# Designing a nanobody against a bacterial CENP-V/GFA protein

This site poses a problem of mixed chemistry. Its strands carry many nonpolar side chains, while the surrounding loops are rich in histidines, charged groups and other polar residues. A binder has to cover the greasy surface without stripping water from polar groups that then find no partner.

The target is a bacterial CENP-V/GFA domain-containing protein, possibly just one domain of it, and the binder is a 126-residue nanobody. Every structure here is computed, and every reported effect rests on a prediction model's assessment of the interface rather than on a measurement.

Target sequence: MPQKYIGSCHCGAVAFETELDTASCITCNCSMCGRAGTVLSFVPENAFHLQKGADELTDYLFHKEHIHHVFCQTCGIKPFAYAKGENGETTYAVNLRCLENLDIDSLTPQKVDGKSY

Starting nanobody: QVQLQESGGGLVQAGGSLRLSCAASGSIFSLNAGGWYRQAPGKEREFVAGIRSDGTTEYADSVKGRFTISRDNAKNTVYLQMNSLKPEDTAVYYCAVDPLYLFREGGGPGFGADYWGQGTQVTVSS

The two are predicted to dock like this:
């Protein structure tokens, strides 16, 4: 059942609200996710609201450059990534490690094979 | 863990129709791509049809114009309407979900997945 969460980078320059269900979370073994250590849930754009710090993000694109990997330019934390679908709607991959009032150790993420490309 | 349950397979005469269903547990399906693959005896599993969360569809050339994929997000279900069935459509049909979808760095038309159903047999007789 989706719940509302507040999340941020470490220094607080980037903050957001999201509505998501933590029971549907993953880890991914691709080169980016493996290094960033993210635990992800995916939400549509109407369930994600960047509250602060749009100008404080570094946007990293590689390979096919359709996934925006964003990092706080001050503290280096990766709070989320996003990508646009073919209909122009944005989906967010939210790093659950950045959510307030969530016991990350209570989660059992599904391991996903993302390096097969 | 996501569970996929296929239903709707069976025996049908050539020219007939079947509707396959794949019900998925959890909310992950509403943001992911879903699809159907099939495997005939002695052959490799092949892509049949896929649908993305934004409604975009893709079909293998062998089924275009005959098969229609759709989804019902409220029921967490993907459907495959199969019309004008031919004996060469005989296979075990597998439902698959791609939890990464937009977030695969390589992209691609296939709907590769870490989540698979057990399969449902479709047999088309002459």
């Amino acid at each position: 059942m989706p719940q509302k969460y507040i999340g941020s980078c470490h220094c607080g320059a980037v903050a957001f609200e999201t509505e998501l269900d933590t029971a549907s979370c993953i880890t991914c073994n691709c080169s980016m996710c493996g290094r960033a250590g993210t635990v992800l849930s995916f939400v549509p754009e109407n369930a994600f609201h960047l509250q602060k710090g749009a100008d404080e993000l570094t946007d990293y694109l590689f390979h096919k450059e359709h996934i925006h990997h964003v990092f706080c330019q001050t503290c280096g934390i990766k709070p989320f990534a996003y990508a646009k679908g073919e209909n122009g709607e944005t989906t967010y991959a939210v790093n659950l490690r950045c959510l307030e009032n969530l016991d990350i150790d209570s989660l059992t993420p599904q391991k996903v094979d993302g390096k097969s490309y | 863990q996501v569970q996929l349950q296929e239903s709707g397979g069976g025996l049908v005469q050539a020219g007939g129709s079947l509707r396959l269903s794949c019900a998925a547990s959890g909310s992950i399906f509403s943001l992911n791509a879903g699809g159907w693959y099939r495997q005939a005896p002695g052959k490799e599993r092949e892509f049949v049809a896929g649908i993305r969360s934004d409604g975009t569809t893709e079909y293998a050339d062998s089924v275009k114009g005959r098969f229609t994929i759709s989804r019902d997000n409220a029921k967490n279900t993907v459907y495959l309407q199969m019309n004008s069935l031919k004996p060469e459509d005989t296979a075990v049909y597998y439902c698959a979900v791609d939890p990464l979808y937009l977030f695969r760095e390589g992209g691609g038309p296939g709907f590769g997945a870490d989540y698979w159903g057990q399969g449902t047999q479709v047999t088309v007789s002459s």

Numbering runs sequentially along each chain, not by an antibody scheme. All mutations are in the binder, and each variant is made from and compared with the running best, initially the starting design.

In the starting model, the binder's CDR3 loop lays P99, L100 and F103 against the target's strands, while L102, R104 and G106 hydrogen bond to its loops. CDR1 touches target S24 and F42, and CDR2 reaches target N87.

## S27K + D114F

What happens with a lysine in CDR1 and a phenylalanine in CDR3?

Result: Predicted affinity is lower. Binder S27 originally hydrogen bonds to target S24, and binder D114 grazes target V112 and D113. The model cannot place the variant reliably, so its contacts are unknown. Either larger side chain could be responsible.

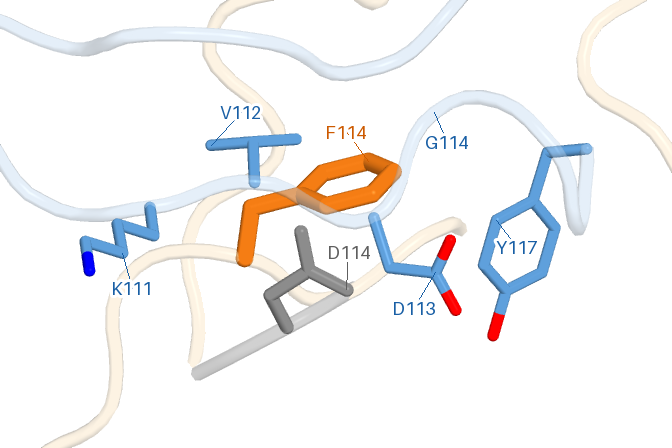
D114F beside target V112, D113 and Y117, with the old side chain gray, the new one orange and target residues blue, as in all close-ups. Throughout, dashed lines are the polar contacts of just the one model drawn; the text goes by what most predictions agree on, which may be fewer bonds.

## R52P

How does the design respond to proline in place of a CDR2 arginine?

Result: Predicted affinity is about the same. Binder R52 only brushes target E86, and proline makes no consistent contact, while binder Q1 gains one with target Q110. Despite their opposite charges, the arginine and glutamate seem to contribute little as a pair. The starting design stays.

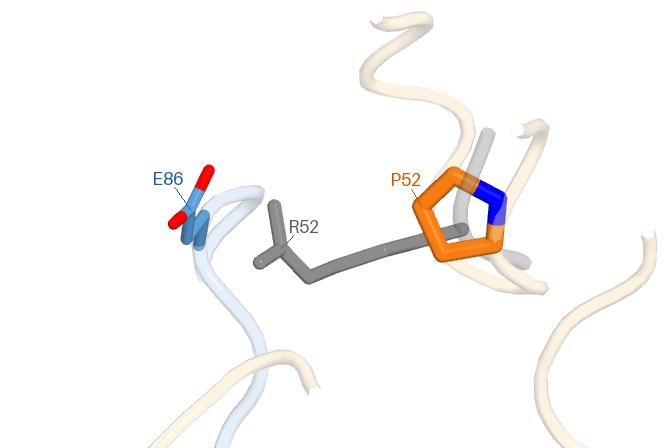
R52P near target E86.

## R104V

What if a CDR3 arginine becomes valine?

Result: The variant is far less likely to bind, by the model. Binder R104 hydrogen bonds through its backbone to target H66, bonds through its side chain to the backbone of target D113, and lies against target Y117. With valine, no dependable binding mode emerges. A short nonpolar side chain cannot donate the bond to D113, a plausible reason for the drop.

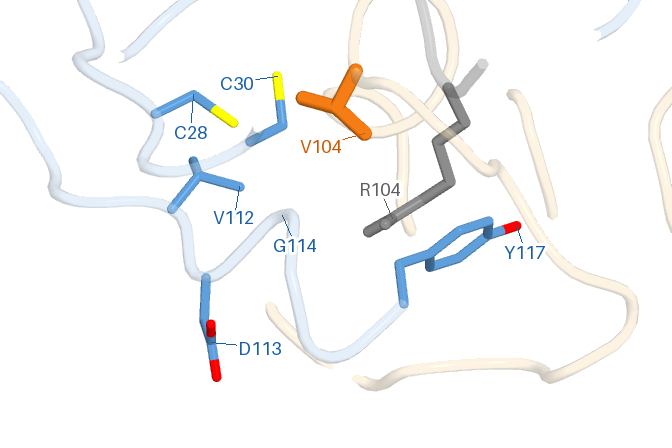
R104V with target V112, D113, G114 and Y117.

## L31D

What does aspartate do at CDR1 position 31?

Result: Predicted affinity is lower. Binder L31 rests against the ring of target F42, whereas the variant's placement is uncertain. A carboxylate is costly to pull out of water and gains little from a phenylalanine, so this spot probably prefers a nonpolar residue.

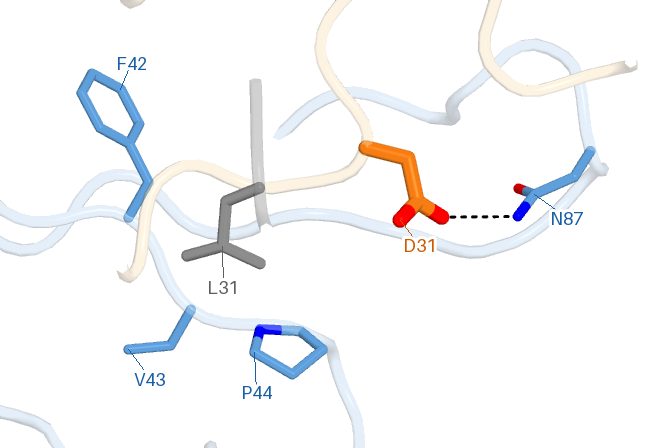
L31D beside target F42, V43 and P44.

## F103Y + R104S

How do tyrosine and serine fare at neighboring CDR3 positions?

Result: Predicted affinity falls sharply. Binder F103 sits in a largely hydrophobic pocket that includes target F42, I67, A81, A83 and A93, and R104 spans target H66, D113 and Y117. The variant has no trustworthy pose. The added hydroxyl may suit the pocket poorly, but losing the arginine is already very costly in R104V, so the tyrosine cannot be judged separately.

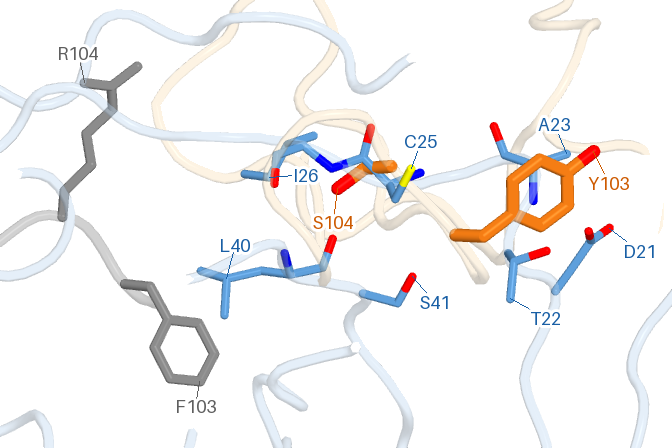
F103Y + R104S laid onto the earlier design's pose, with target A23, C25, I26 and L40.

## S53T + D114N

What follows from adding a methyl group in CDR2 and neutralizing a CDR3 acid?

Result: Predicted affinity is higher. Binder S53 has no regular partner, but T53 hydrogen bonds to target E86. Binder N114 gives up the aspartate's faint contacts with target V112 and D113. The binder's N-terminus also engages, with Q1 bonding to target A23 and both Q1 and V2 meeting target Q110.

The new bond to E86 may help, as may removing a negative charge near the acidic D113, but their shares cannot be separated. Both mutations enter the running best.

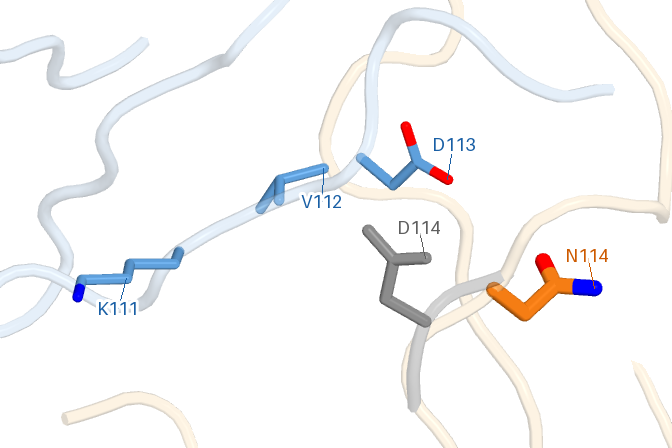
D114N near target K111, V112 and D113.

## D54N

Does swapping an acid for an amide in CDR2 matter?

Result: The model finds this variant about as likely to bind. Binder D54 touches target E86 and N87, while N54 keeps only E86. Binder F103 adds a contact with target Y92. Removing a charge beside a glutamate looks sensible but brings no clear benefit alone, and the running best is unchanged.

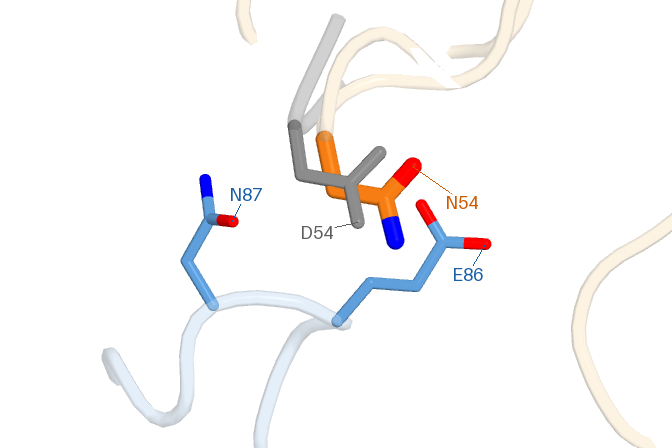
D54N beside target E86 and N87.

## L102M + G106E + G112F

What happens when CDR3 takes a methionine and trades two glycines for larger residues?

Result: Predicted affinity is much lower. Binder M102 keeps the backbone bond to target H66 but shifts from target G85 to T91. Binder E106 bonds to target S31, where the glycine skims H63 and K64, and binder F112 turns a marginal contact with target Y117 into a fuller one. Meanwhile, binder L31 loses target P44 and binder D54 loses target N87.

The new contacts do not account for so large a drop. The glycines may permit a loop shape that larger residues disturb, though no mutation is isolated.

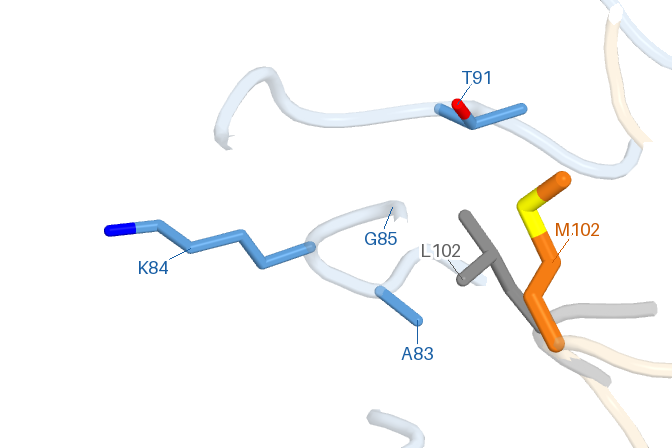
L102M with target A83, K84, G85 and T91.

## D54N + G108S + A113G

How does the CDR2 amide fare alongside two small CDR3 mutations?

Result: This variant is more likely to bind, by the model, and all three mutations are carried forward. As before, binder N54 keeps target E86 but loses N87, and binder F103 gains target Y92. Binder position 108 has no stable contact either way, and G113 drops the alanine's light touch on target Y117.

The contacts leave the gain unexplained. Since D54N alone is neutral, one or both CDR3 mutations probably contribute, perhaps through loop shape.

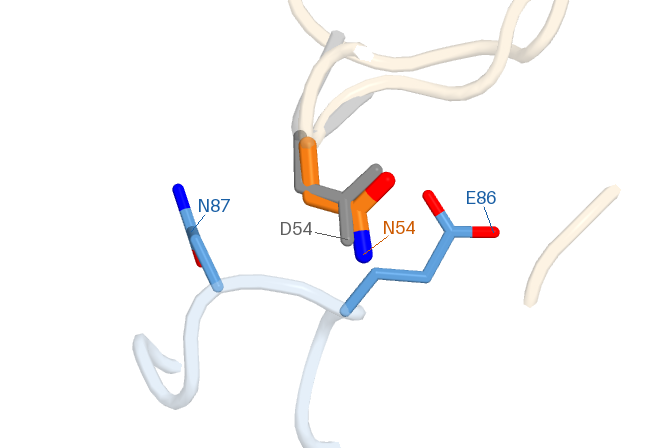
D54N with target E86 and N87.

## N54D + L102A + N114D

What if two aspartates return and a CDR3 leucine is shortened?

Result: Predicted affinity goes down. Binder D54 loses the contact with target E86, and A102 keeps the backbone bond to target H66 but no longer reaches G85. Binder D114 comes faintly into contact with target D113 and Y117, and binder R104 gains contact with Y117. Lost packing and acids placed near acids are both plausible causes.

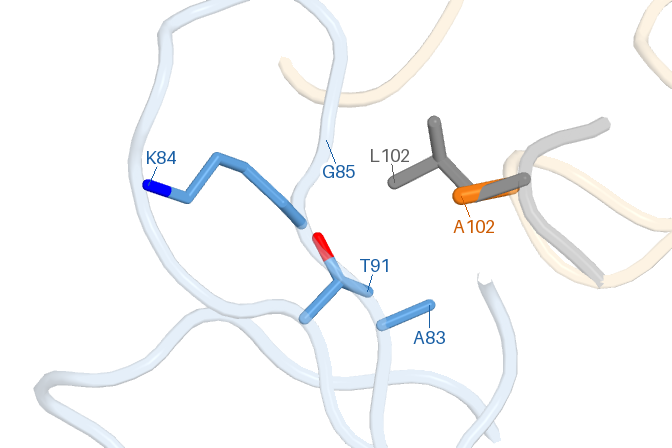
L102A with target A83, K84, G85 and T91.

## L31M

What does methionine do in place of the CDR1 leucine?

Result: Predicted affinity is essentially unchanged. Binder M31 covers target F42, V43 and P44 as leucine does, and also reaches T91. Together with L31D, this suggests that nonpolar character matters more here than exact shape. The running best keeps leucine.

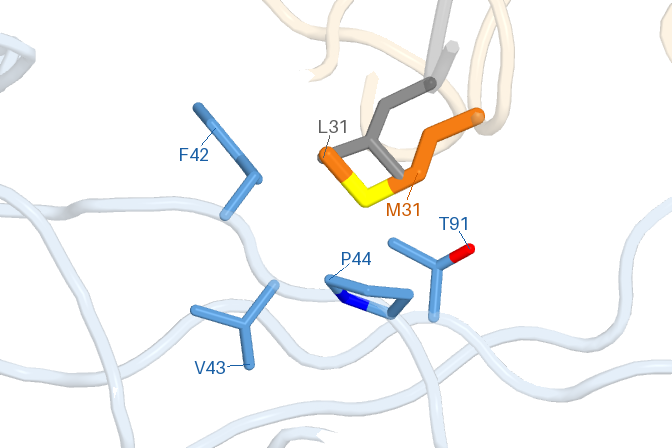
L31M against target F42, V43, P44 and T91.

## L102Q + N114F

What comes of making one CDR3 position polar and another aromatic?

Result: By the model, binding is far less likely. In the running best, binder L102 bonds through its backbone to target H66 and rests on G85, while N114 has no lasting contact. The variant's position on the target is unresolved. Every substitution tried at 102, like each phenylalanine at 114, accompanies a decline, but always alongside other mutations.

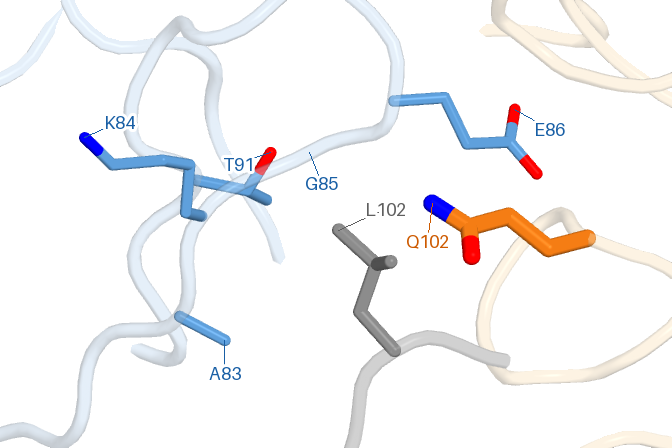
L102Q laid onto the earlier design's pose, with target A83, K84, G85, E86 and T91.

## I28F

How does an aromatic ring at CDR1 position 28 affect the design?

Result: There is no appreciable change in predicted affinity. Binder I28 makes no persistent contact, whereas F28 reaches target S24 and F42. Added contact evidently need not improve a design, and the mutation is not kept.

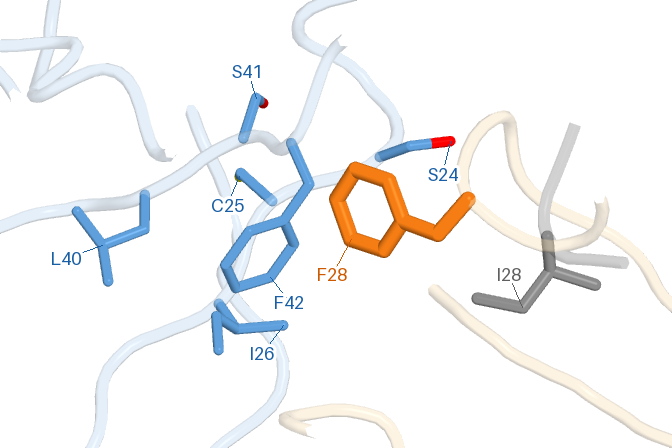
I28F near target S24, I26 and F42.

## T53H + F103I + G106E

What happens with histidine in CDR2 plus isoleucine and glutamate in CDR3?

Result: Predicted affinity drops steeply. Before the mutations, binder T53 hydrogen bonds to target E86, F103 fills the hydrophobic pocket, and G106 lies lightly against target H63, K64 and Y117. Afterward, the model settles on no credible arrangement. Isoleucine may fill the pocket less well than a flat ring, but the loss of threonine or glycine could also be responsible.

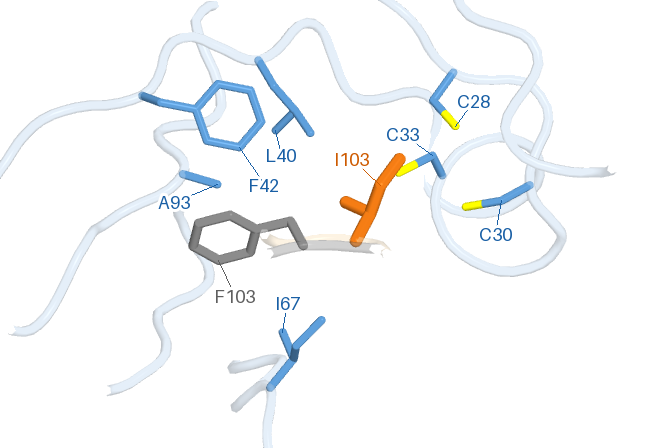
F103I among target L40, F42, I67 and A93.

## S27D

What is the effect of an acid at CDR1 position 27?

Result: The variant is, by the model, about equally likely to bind. Binder S27 no longer has its initial bond to target S24, and D27 finds no regular partner either. Binder Q1 loses contact with target Q110 at no evident cost. The position seems tolerant of aspartate, but serine stays.

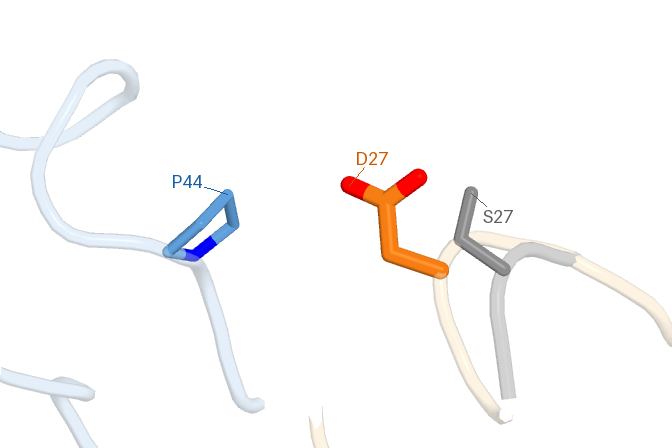
S27D with target P44.

## Y115F

What if a CDR3 tyrosine loses its hydroxyl?

Result: Predicted affinity rises, and this variant becomes the running best. Binder Y115 lies against target Q110, while F115 contacts both Q110 and V112. Elsewhere, binder V2 meets target S24, E105 gains a backbone bond to target H63, and N114 bonds to the backbone of target D113, although F103 loses target Y92. Without its hydroxyl, the ring may sit more comfortably by the valine and let neighboring residues settle.

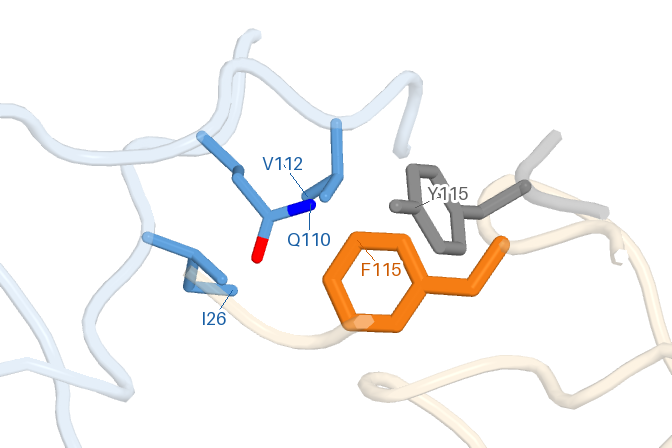
Y115F beside target I26, Q110 and V112.

## L100F + E105R + F115N

How does CDR3 respond to a larger hydrophobe, a reversed charge and an amide in place of a ring?

Result: Predicted affinity is far lower. In the running best, binder L100 contacts target C28 and V112, and F115 covers Q110 and V112. Binder E105 lies along target F62, H63 and I67, with hydrogen bonds to H63 and H69. The variant cannot be positioned with confidence. Crowding at 100, loss of an acceptor at 105 and loss of nonpolar surface at 115 could each contribute.

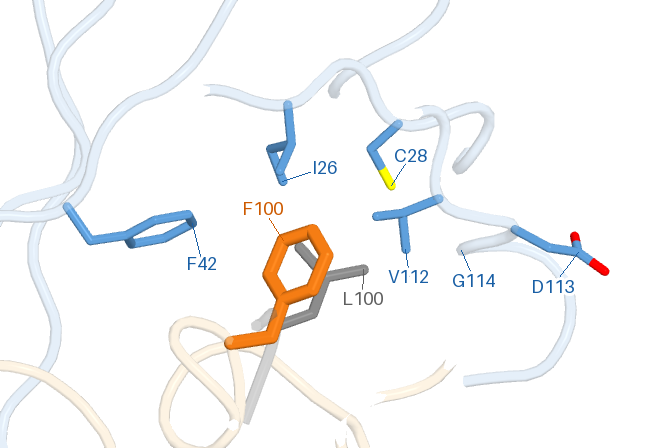
L100F with target I26, C28, F42 and V112.

## R104Y

What does tyrosine do in place of the CDR3 arginine?

Result: The model makes this variant much less likely to bind. Binder Y104 keeps the backbone bond to target H66 and contacts G114 and Y117, but the bond to target D113 disappears. Neighboring binder E105 loses its bond to target H63 and its contact with I67. Read with the valine and serine variants, this suggests that bulk cannot replace arginine's long, flexible hydrogen bond donor.

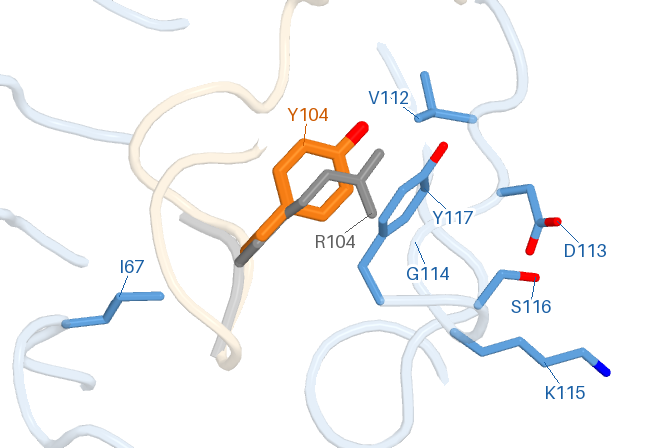
R104Y with target I67, D113, G114 and Y117.

## The final design

The best design overall is the Y115F variant, which carries S53T + D54N + G108S + A113G + D114N + Y115F. Its predicted affinity is far higher than that of the starting design, and its interface is modelled with confidence.

Final sequence: QVQLQESGGGLVQAGGSLRLSCAASGSIFSLNAGGWYRQAPGKEREFVAGIRTNGTTEYADSVKGRFTISRDNAKNTVYLQMNSLKPEDTAVYYCAVDPLYLFREGGSPGFGGNFWGQGTQVTVSS

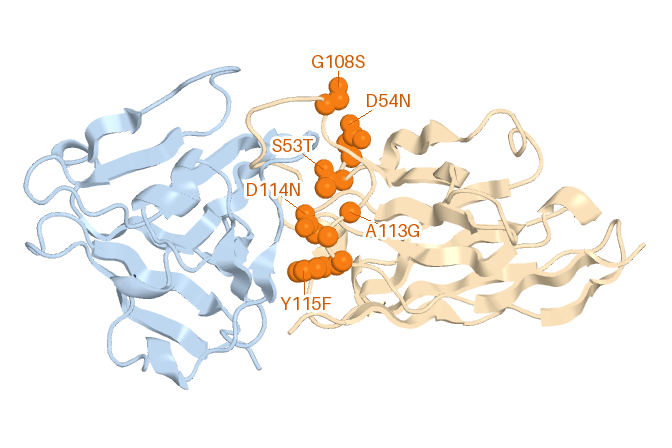
The whole final complex, with the target pale blue, the binder pale orange and side chains that differ from the start as orange spheres.

## What does this target want from a binder?

The predictions favor a CDR3 that pairs a hydrophobic center with well-placed hydrogen bonds. Binder F103 fills the pocket around target F42, I67 and A83, while P99, L100 and F115 gather on target V112. The clearest single-mutation evidence supports arginine at 104, reaching the backbone of target D113, and phenylalanine over tyrosine at 115. Binder L102 and E105 hold the target's histidine-rich loop, although they, like L100 and F103, are only changed in combinations.

Around this core, the model favors leucine or methionine at binder position 31, against target F42. The improved designs also have a threonine at 53 bonding to target E86, neutral amides at 54 and 114, serine at 108 and glycine at 113, none shown to help alone.

The predictions argue against replacing R104 or putting an acid at 31 and, less directly, against glutamate at 106 or phenylalanine at 114. Extra contacts from binder positions 28 and 31 bring no predicted gain, so the modelled route to higher affinity is to preserve the core and make small adjustments around it.